The binder covers a largely nonpolar patch on a bacterial nucleoid DNA-binding protein. The patch runs along a helical face and onto a neighboring strand and loop, with polar and charged side chains at its edges.

Target sequence: MNRKDLAKAIADRSNTSSAQVMRWLDAFEKVVTDAVASGDVVQIMGFGTFSTSRRRARNGHNPGTGEEIQVPAVTTVRFSAGSRLRQAVNRERT

Starting binder sequence: SDEDKKIIMADAGFIALLLGAGFSRNILKALVREFKKEYKSKKQRELFKEFLTQFFPDQPELLKEMLEEVDKDD

Co-folded model of the target and the binder:
């Protein structure tokens, strides 16, 4: 399911146009992106939480040459599934 | 126009739906800010405030904060 397929699925359930849902998805993506980029946490009760994690810079080794290399700091985005989402995935499989 | 009114009403309704889905007040206010940027006139922003008022009758503090977000300069 891509972005267009998702918008159609939401539109079908909400009695609205796919074009309107694409506007909503665009706004949602921008808001969540800006929030997590600023170090905020976006919690959607029962569904999940968007957050960040930072790994500090460190030294490593090139496995081919053995030469010491600098591994740069990186910030990663994380999603943690909420309880209702996790339960829904397991409940429907009988 | 009637199309603009429908779009603005749908935006307000989406925010109300997300409140019921458990989205935080800060995210809902940020969505108010994003949607108002798309509105071309003060009249459209006033329509947005009217629909927010209609859709949030049981949320007076959140409603006040959202109306303030619409009134802020970008």
């Amino acid at each position: 399911m891509n972005r267009k397929d998702l918008a159609k699925a939401i539109a079908d359930r909400s009695n609205t146009s796919s074009a309107q849902v694409m506007r909503w998805l665009d706004a949602f993506e921008k808001v969540v992106t800006d929030a997590v980029a600023s170090g905020d946490v976006v919690q959607i009760m029962g569904f999940g939480t968007f957050s960040t994690s930072r790994r500090r810079a460190r030294n490593g080794h090139n496995p081919g040459t053995g030469e010491e290399i600098q591994v740069p700091a990186v910030t990663t985005v994380r999603f943690s599934a909420g309880s209702r989402l996790r339960q829904a995935v397991n409940r429907e499989r009988t | 126009s009637d199309e603009d009114k429908k779009i603005i009403m749908a935006d307000a309704g989406f925010i109300a739906l997300l409140l019921g889905a458990g989205f935080s007040r800060n995210i809902l206010k940020a969505l108010v800010r994003e949607f108002k940027k798309e509105y071309k006139s003060k009249k459209q922003r006033e329509l947005f405030k009217e629909f927010l008022t209609q859709f949030f009758p049981d949320q007076p503090e959140l409603l006040k904060e959202m109306l303030e977000e619409v009134d802020k300069d970008d």

On the target, the helical face carries Gln20, Arg23, Trp24, Ala27, Phe28, Lys30 and Val31, the strand carries Val42 and Ile44, and the loop carries Met45. The 74-residue binder meets them with its first two helices and the loop between those helices. All structures and outcomes here come from computational predictions assessed at the interface, and none is measured. Every mutation is in the binder, and each mutant is compared with the current lead, initially the starting design.

Problem: What does Asp11→Glu, in the first helix, do to the starting design?

Solution: It is predicted to be severely damaging. The binder's Asp11 hydrogen-bonds to the target's Gln20 and Trp24 and forms a salt bridge with its Arg23. Glutamate keeps the charge but is one methylene longer, which may carry the carboxylate out of register with these partners. The mutant has no reliable modelled pose, so that explanation is an inference. The lead is unchanged.

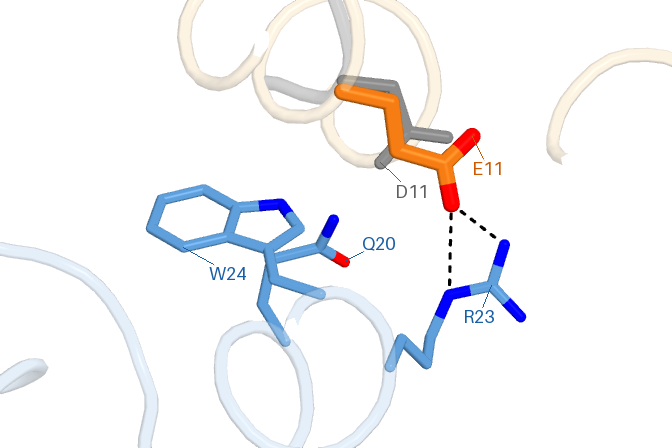
Asp11→Glu beside target Gln20, Arg23 and Trp24, with the old side chain in gray, the new one in orange and the target's residues in blue. In every panel, a dashed line is a polar contact in that particular model; only those that persist from model to model count as bonds in the text.

Problem: How does Asp11→Leu fare at the same position?

Solution: This mutant is a far poorer predicted binder and is set aside. Again the complex cannot be modelled with confidence. Leucine has a branched shape like that of aspartate, but its side chain can make neither the hydrogen bonds to target Gln20 and Trp24 nor the salt bridge to Arg23. The site seems to need polar chemistry as well as a suitable length.

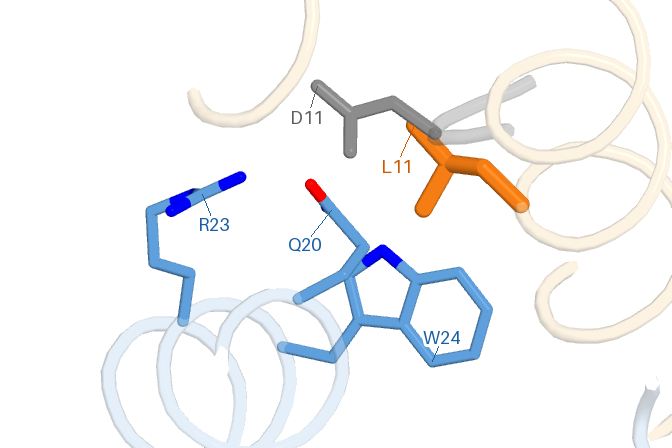
Asp11→Leu with target Gln20, Arg23 and Trp24.

Problem: What follows from Phe35→Leu in the second helix?

Solution: It is expected to enhance affinity, and the mutant becomes the current lead. Phe35 rests against target Trp24 and Ala27, whereas leucine touches only Ala27. Meanwhile the binder's Ala10 reaches Trp24, and its Glu34 gains contact with Ala27 and is no longer close to the like-charged target Asp34. The smaller side chain may let both helices settle more comfortably.

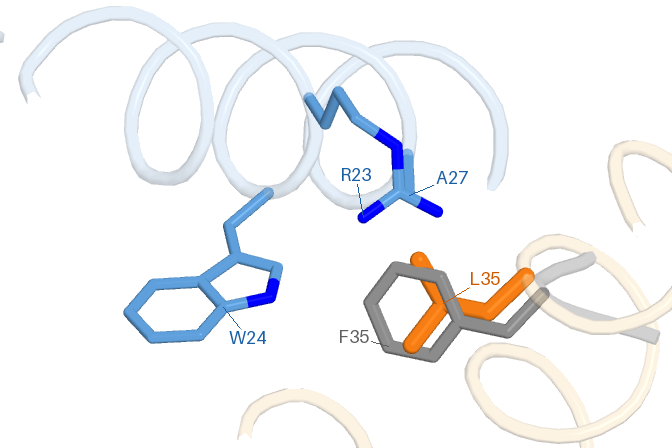
Phe35→Leu with target Arg23, Trp24 and Ala27.

Problem: What happens when Leu19→Phe, Leu35→Phe and Glu61→Lys are combined?

Solution: The set is expected to reduce affinity, so Leu35 stays. Positions 19 and 61, in the first and fourth helices, have no consistent target contact before or after. Phe35 regains target Trp24, but the binder's Glu34 leaves Ala27 and again lies near target Asp34, while binder Ile27 loses target Val42. This agrees with the earlier preference for leucine at 35, although the other mutations may contribute.

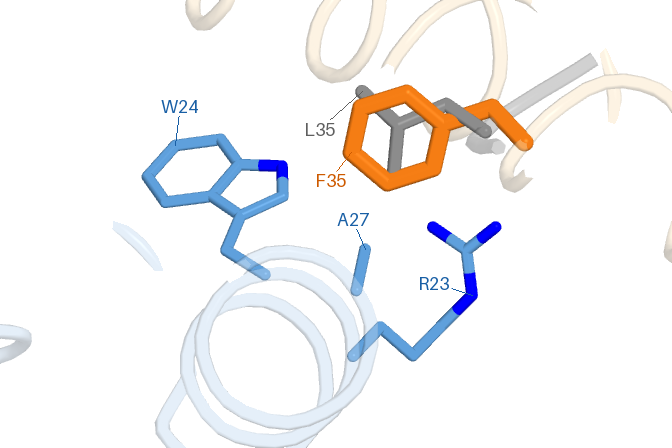
Leu35→Phe with target Arg23, Trp24 and Ala27.

Problem: How does the lead respond to Ile7→Arg, Phe23→His and Ala30→Tyr together?

Solution: The combination is predicted to be highly damaging and is dropped. In the lead, Ile7 makes a backbone hydrogen bond to target Gln20, Phe23 in the loop lies against target Phe28 and Ile44, and Ala30 meets target Val31. Arginine might be repelled by target Arg23, histidine brings polarity to an oily patch, and tyrosine adds considerable bulk. With no trustworthy pose and three simultaneous changes, the cause remains open.

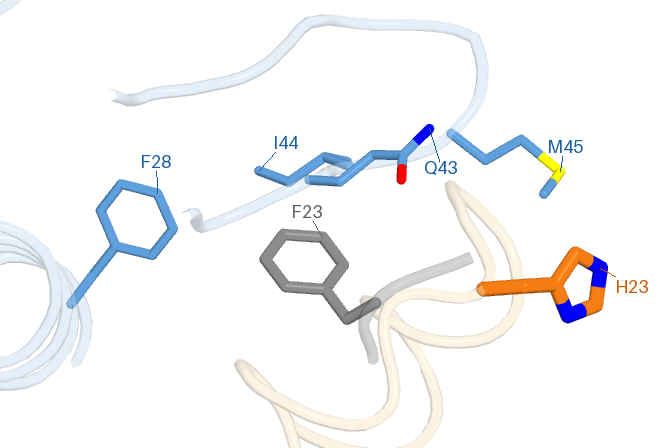
Phe23→His with target Phe28, Gln43, Ile44 and Met45.

Problem: What is the effect of Leu31→Ala in the second helix?

Solution: It is expected to reduce affinity sharply, and Leu31 is retained. Leucine covers target Ala27 and Val31, while alanine only grazes Val31. Contact with target Val42 also passes from the binder's Ile27 to its Phe23. Shortening the side chain probably leaves a hydrophobic gap that this rearrangement cannot fill.

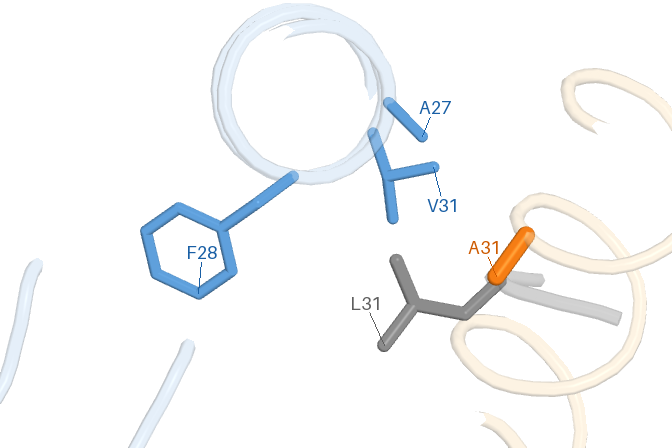
Leu31→Ala with target Ala27, Phe28 and Val31.

Problem: Where do Ile7→Met, Phe23→Met and Leu35→Asp together leave the design?

Solution: They give a poorer predicted binder, which is not carried forward. Met7 leans on target Arg23 in place of the backbone hydrogen bond to Gln20, and Met23 keeps the contacts with target Phe28 and Ile44. Asp35 scarcely reaches target Ala27, against which leucine packs. A charge at this nonpolar spot is a plausible cost, but no mutant tests it alone.

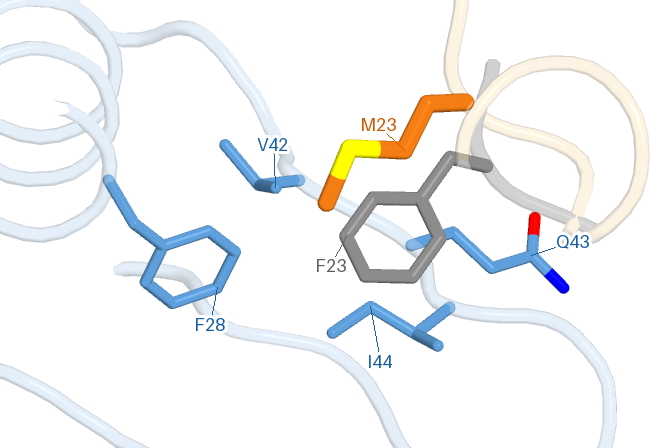
Phe23→Met with target Phe28, Val42, Gln43 and Ile44.

Problem: How does Phe14→Val, in the first helix, compare with the lead?

Solution: It is predicted to be damaging, so Phe14 remains. Both side chains touch target Trp24, and the loss therefore does not come from a missing partner. Valine probably covers less of the broad indole ring than phenylalanine does, and its β-branched shape is also less suited to a helix.

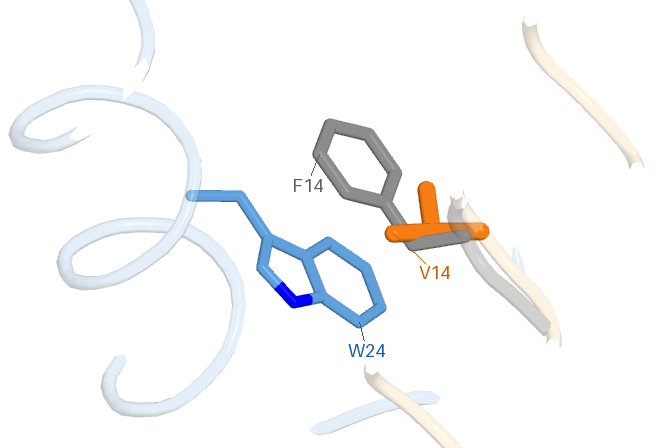
Phe14→Val with target Trp24.

Problem: What does Ala30→Ser do in the second helix?

Solution: It is predicted to be tolerated, with about the same outcome as the lead, which keeps Ala30. Serine sits against target Val31 just as alanine does. There appears to be room for a small hydroxyl group, though no evident benefit from it.

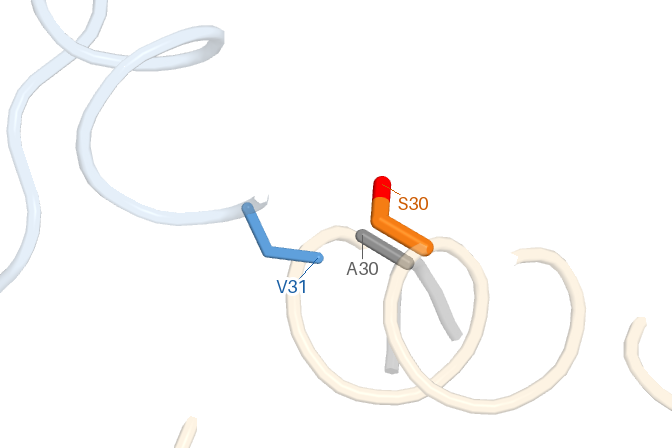
Ala30→Ser with target Val31.

Problem: How does Asp11→Glu behave now that the lead carries Leu35?

Solution: Once more it is a much poorer predicted binder, and Asp11 stays. No dependable pose emerges to show what replaces the aspartate's bonds to target Gln20, Arg23 and Trp24. The change at position 35 does not appear to make room for the longer acid.

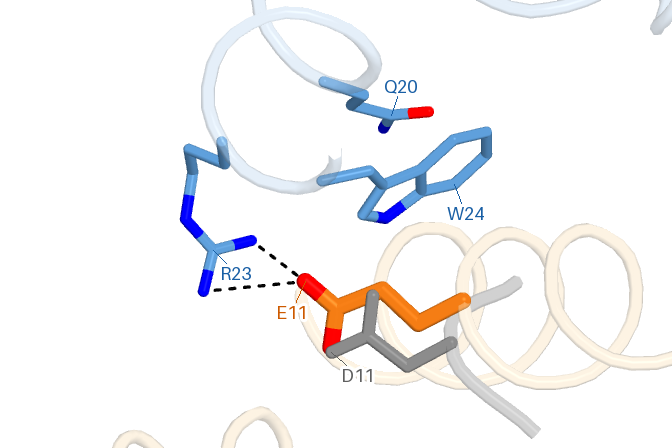
Asp11→Glu in the Leu35 design, with target Gln20, Arg23 and Trp24.

Problem: What comes of making Phe14→Tyr, Ala21→Phe and Gly22→Ala at once?

Solution: Together they are expected to reduce affinity greatly, and none is kept. Tyr14 still lies against target Trp24, and Phe21, at the end of the first helix, only brushes target Met45, as alanine does. In the loop, Gly22 makes a backbone-to-backbone hydrogen bond with Met45, which gives way to a packing contact with Ala22. Glycine may allow a backbone shape needed for that bond, but the added hydroxyl at 14 or bulk at 21 could also matter.

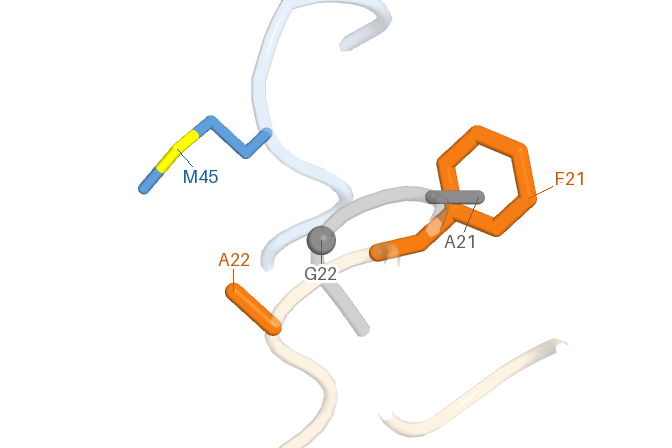
Gly22→Ala and Ala21→Phe with target Met45.

Problem: What does Phe23→Leu do on its own in the loop?

Solution: It is predicted to be advantageous, and this mutant takes over as the current lead. Leucine keeps target Ile44 and gives up Phe28, while the binder's Ala21 gains a backbone-to-backbone hydrogen bond with target Met45. A compact, branched hydrophobe may let the adjoining backbone lie more favorably against the target.

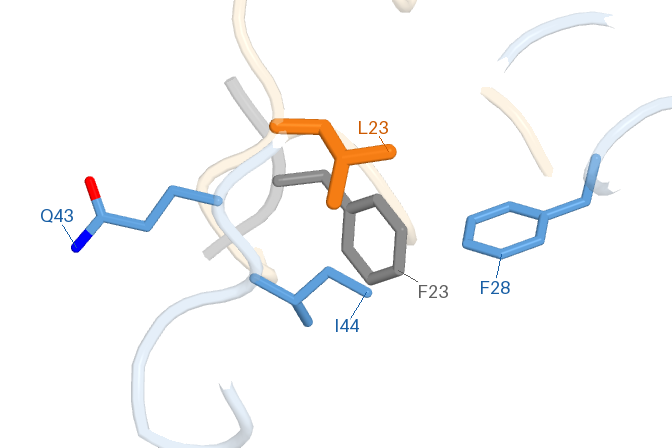
Phe23→Leu with target Phe28, Gln43 and Ile44.

Problem: What is the result of Gln59→Asp, in a later loop?

Solution: It is predicted to be tolerated, leaving the outcome essentially unchanged, and the lead retains Gln59. Neither residue makes a lasting contact with the target, so the added negative charge has no obvious partner to attract or repel.

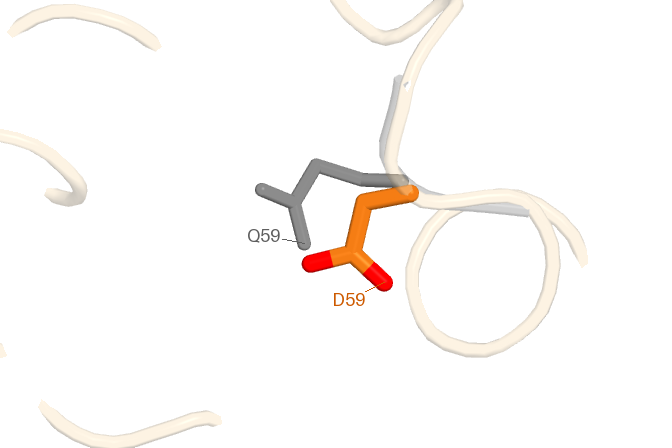
Gln59→Asp, with no target residue near enough to be drawn.

Problem: How does Asp11→Glu fare with both Leu23 and Leu35 in place?

Solution: It is again predicted to be severely damaging and is discarded. This time the contacts can be read. Glu11 keeps the salt bridge to target Arg23 and touches Trp24, but the hydrogen bonds to Gln20 and Trp24 are gone. The binder's Glu38 also loses its own salt bridge to Arg23. This supports the idea that the exact reach of aspartate matters, beyond its charge.

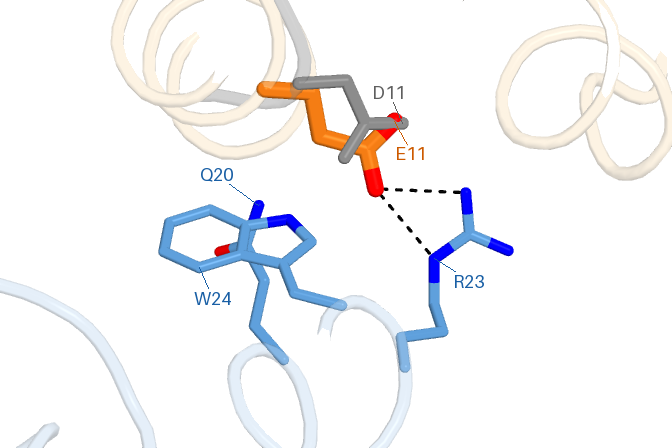
Asp11→Glu in the Leu23 and Leu35 design, with target Gln20, Arg23 and Trp24.

Problem: What happens with Leu17→Ala, Leu18→Met and Leu19→Ala in the first helix?

Solution: The triple mutant is a better predicted binder and becomes the current lead. None of these positions touches the target consistently, before or after, so the contacts do not explain the gain. An indirect effect on the binder's own packing is possible, and no single mutation can take the credit.

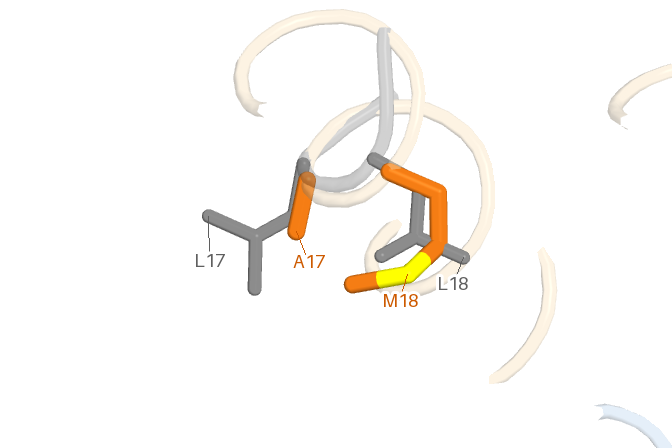
Leu17→Ala and Leu18→Met, with no target residue near enough to be drawn.

Problem: What is the joint effect of Phe14→Leu, Ala30→Arg and Glu34→Phe?

Solution: They are expected to reduce affinity, and the lead stands. Leu14 still meets target Trp24. Arg30 reaches target Ala35 as well as Val31, and Phe34 keeps target Ala27 while exchanging Val31 for Lys30. The binder's Asn26 gains a hydrogen bond to target Asp40, but its Ile27 loses target Val31 and its Leu35 loses target Ala27. The larger side chains may displace the second helix, and leucine may cover Trp24 less well, but these effects cannot be separated.

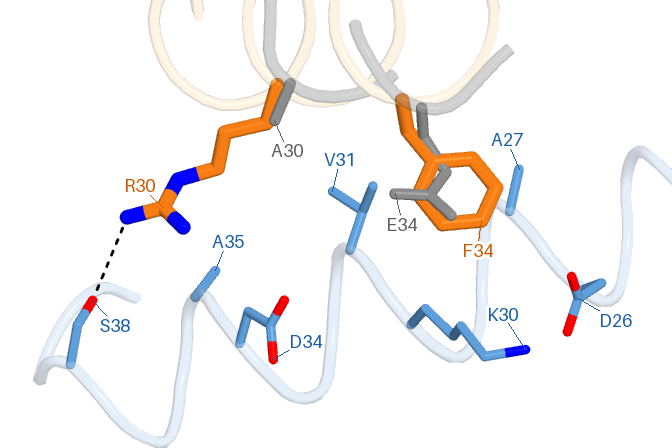
Glu34→Phe and Ala30→Arg with nearby target residues, including Ala27, Lys30, Val31 and Ala35.

The best design overall carries Leu17→Ala, Leu18→Met, Leu19→Ala, Phe23→Leu and Phe35→Leu. It is a far better predicted binder than the starting design, and its interface is modelled with confidence.

Final binder sequence: SDEDKKIIMADAGFIAAMAGAGLSRNILKALVRELKKEYKSKKQRELFKEFLTQFFPDQPELLKEMLEEVDKDD

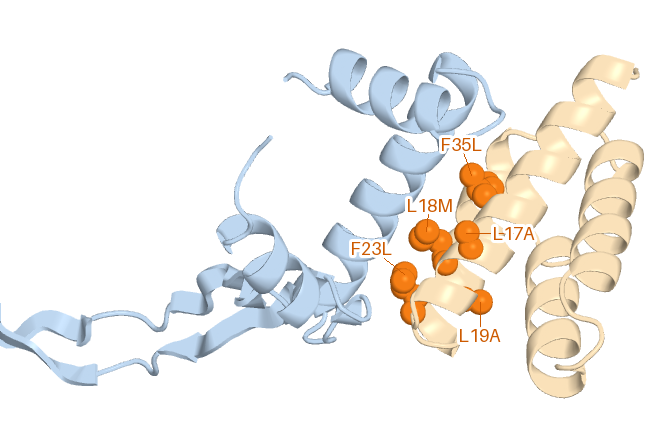
The whole final complex, with the target in pale blue, the binder in pale orange and the side chains that differ from the start as orange spheres.

Against this target, the predictions favor a short acid at binder position 11, where aspartate engages target Gln20, Arg23 and Trp24 together. Around it, the binder's Ile7 backbone bonds to Gln20, its Glu38 pairs with Arg23, and its Ala10 and Phe14 cover Trp24. Along the second helix, they favor leucine at 31 and 35 over target Ala27 and Val31, supported by binder Ile27 and Glu34, with a small residue such as alanine or serine at 30. In the loop, they favor leucine at 23 against target Ile44, next to an Ala21 and Gly22 segment that can offer backbone hydrogen bonding to target Met45.

The predictions argue against lengthening Asp11 or making it nonpolar, shrinking Leu31 to alanine or Phe14 to valine, and using phenylalanine where leucine fits at 23 and 35. Replacing Gly22, adding bulk at 30 and placing a charge at 35 also call for caution, although each is tested only alongside other mutations.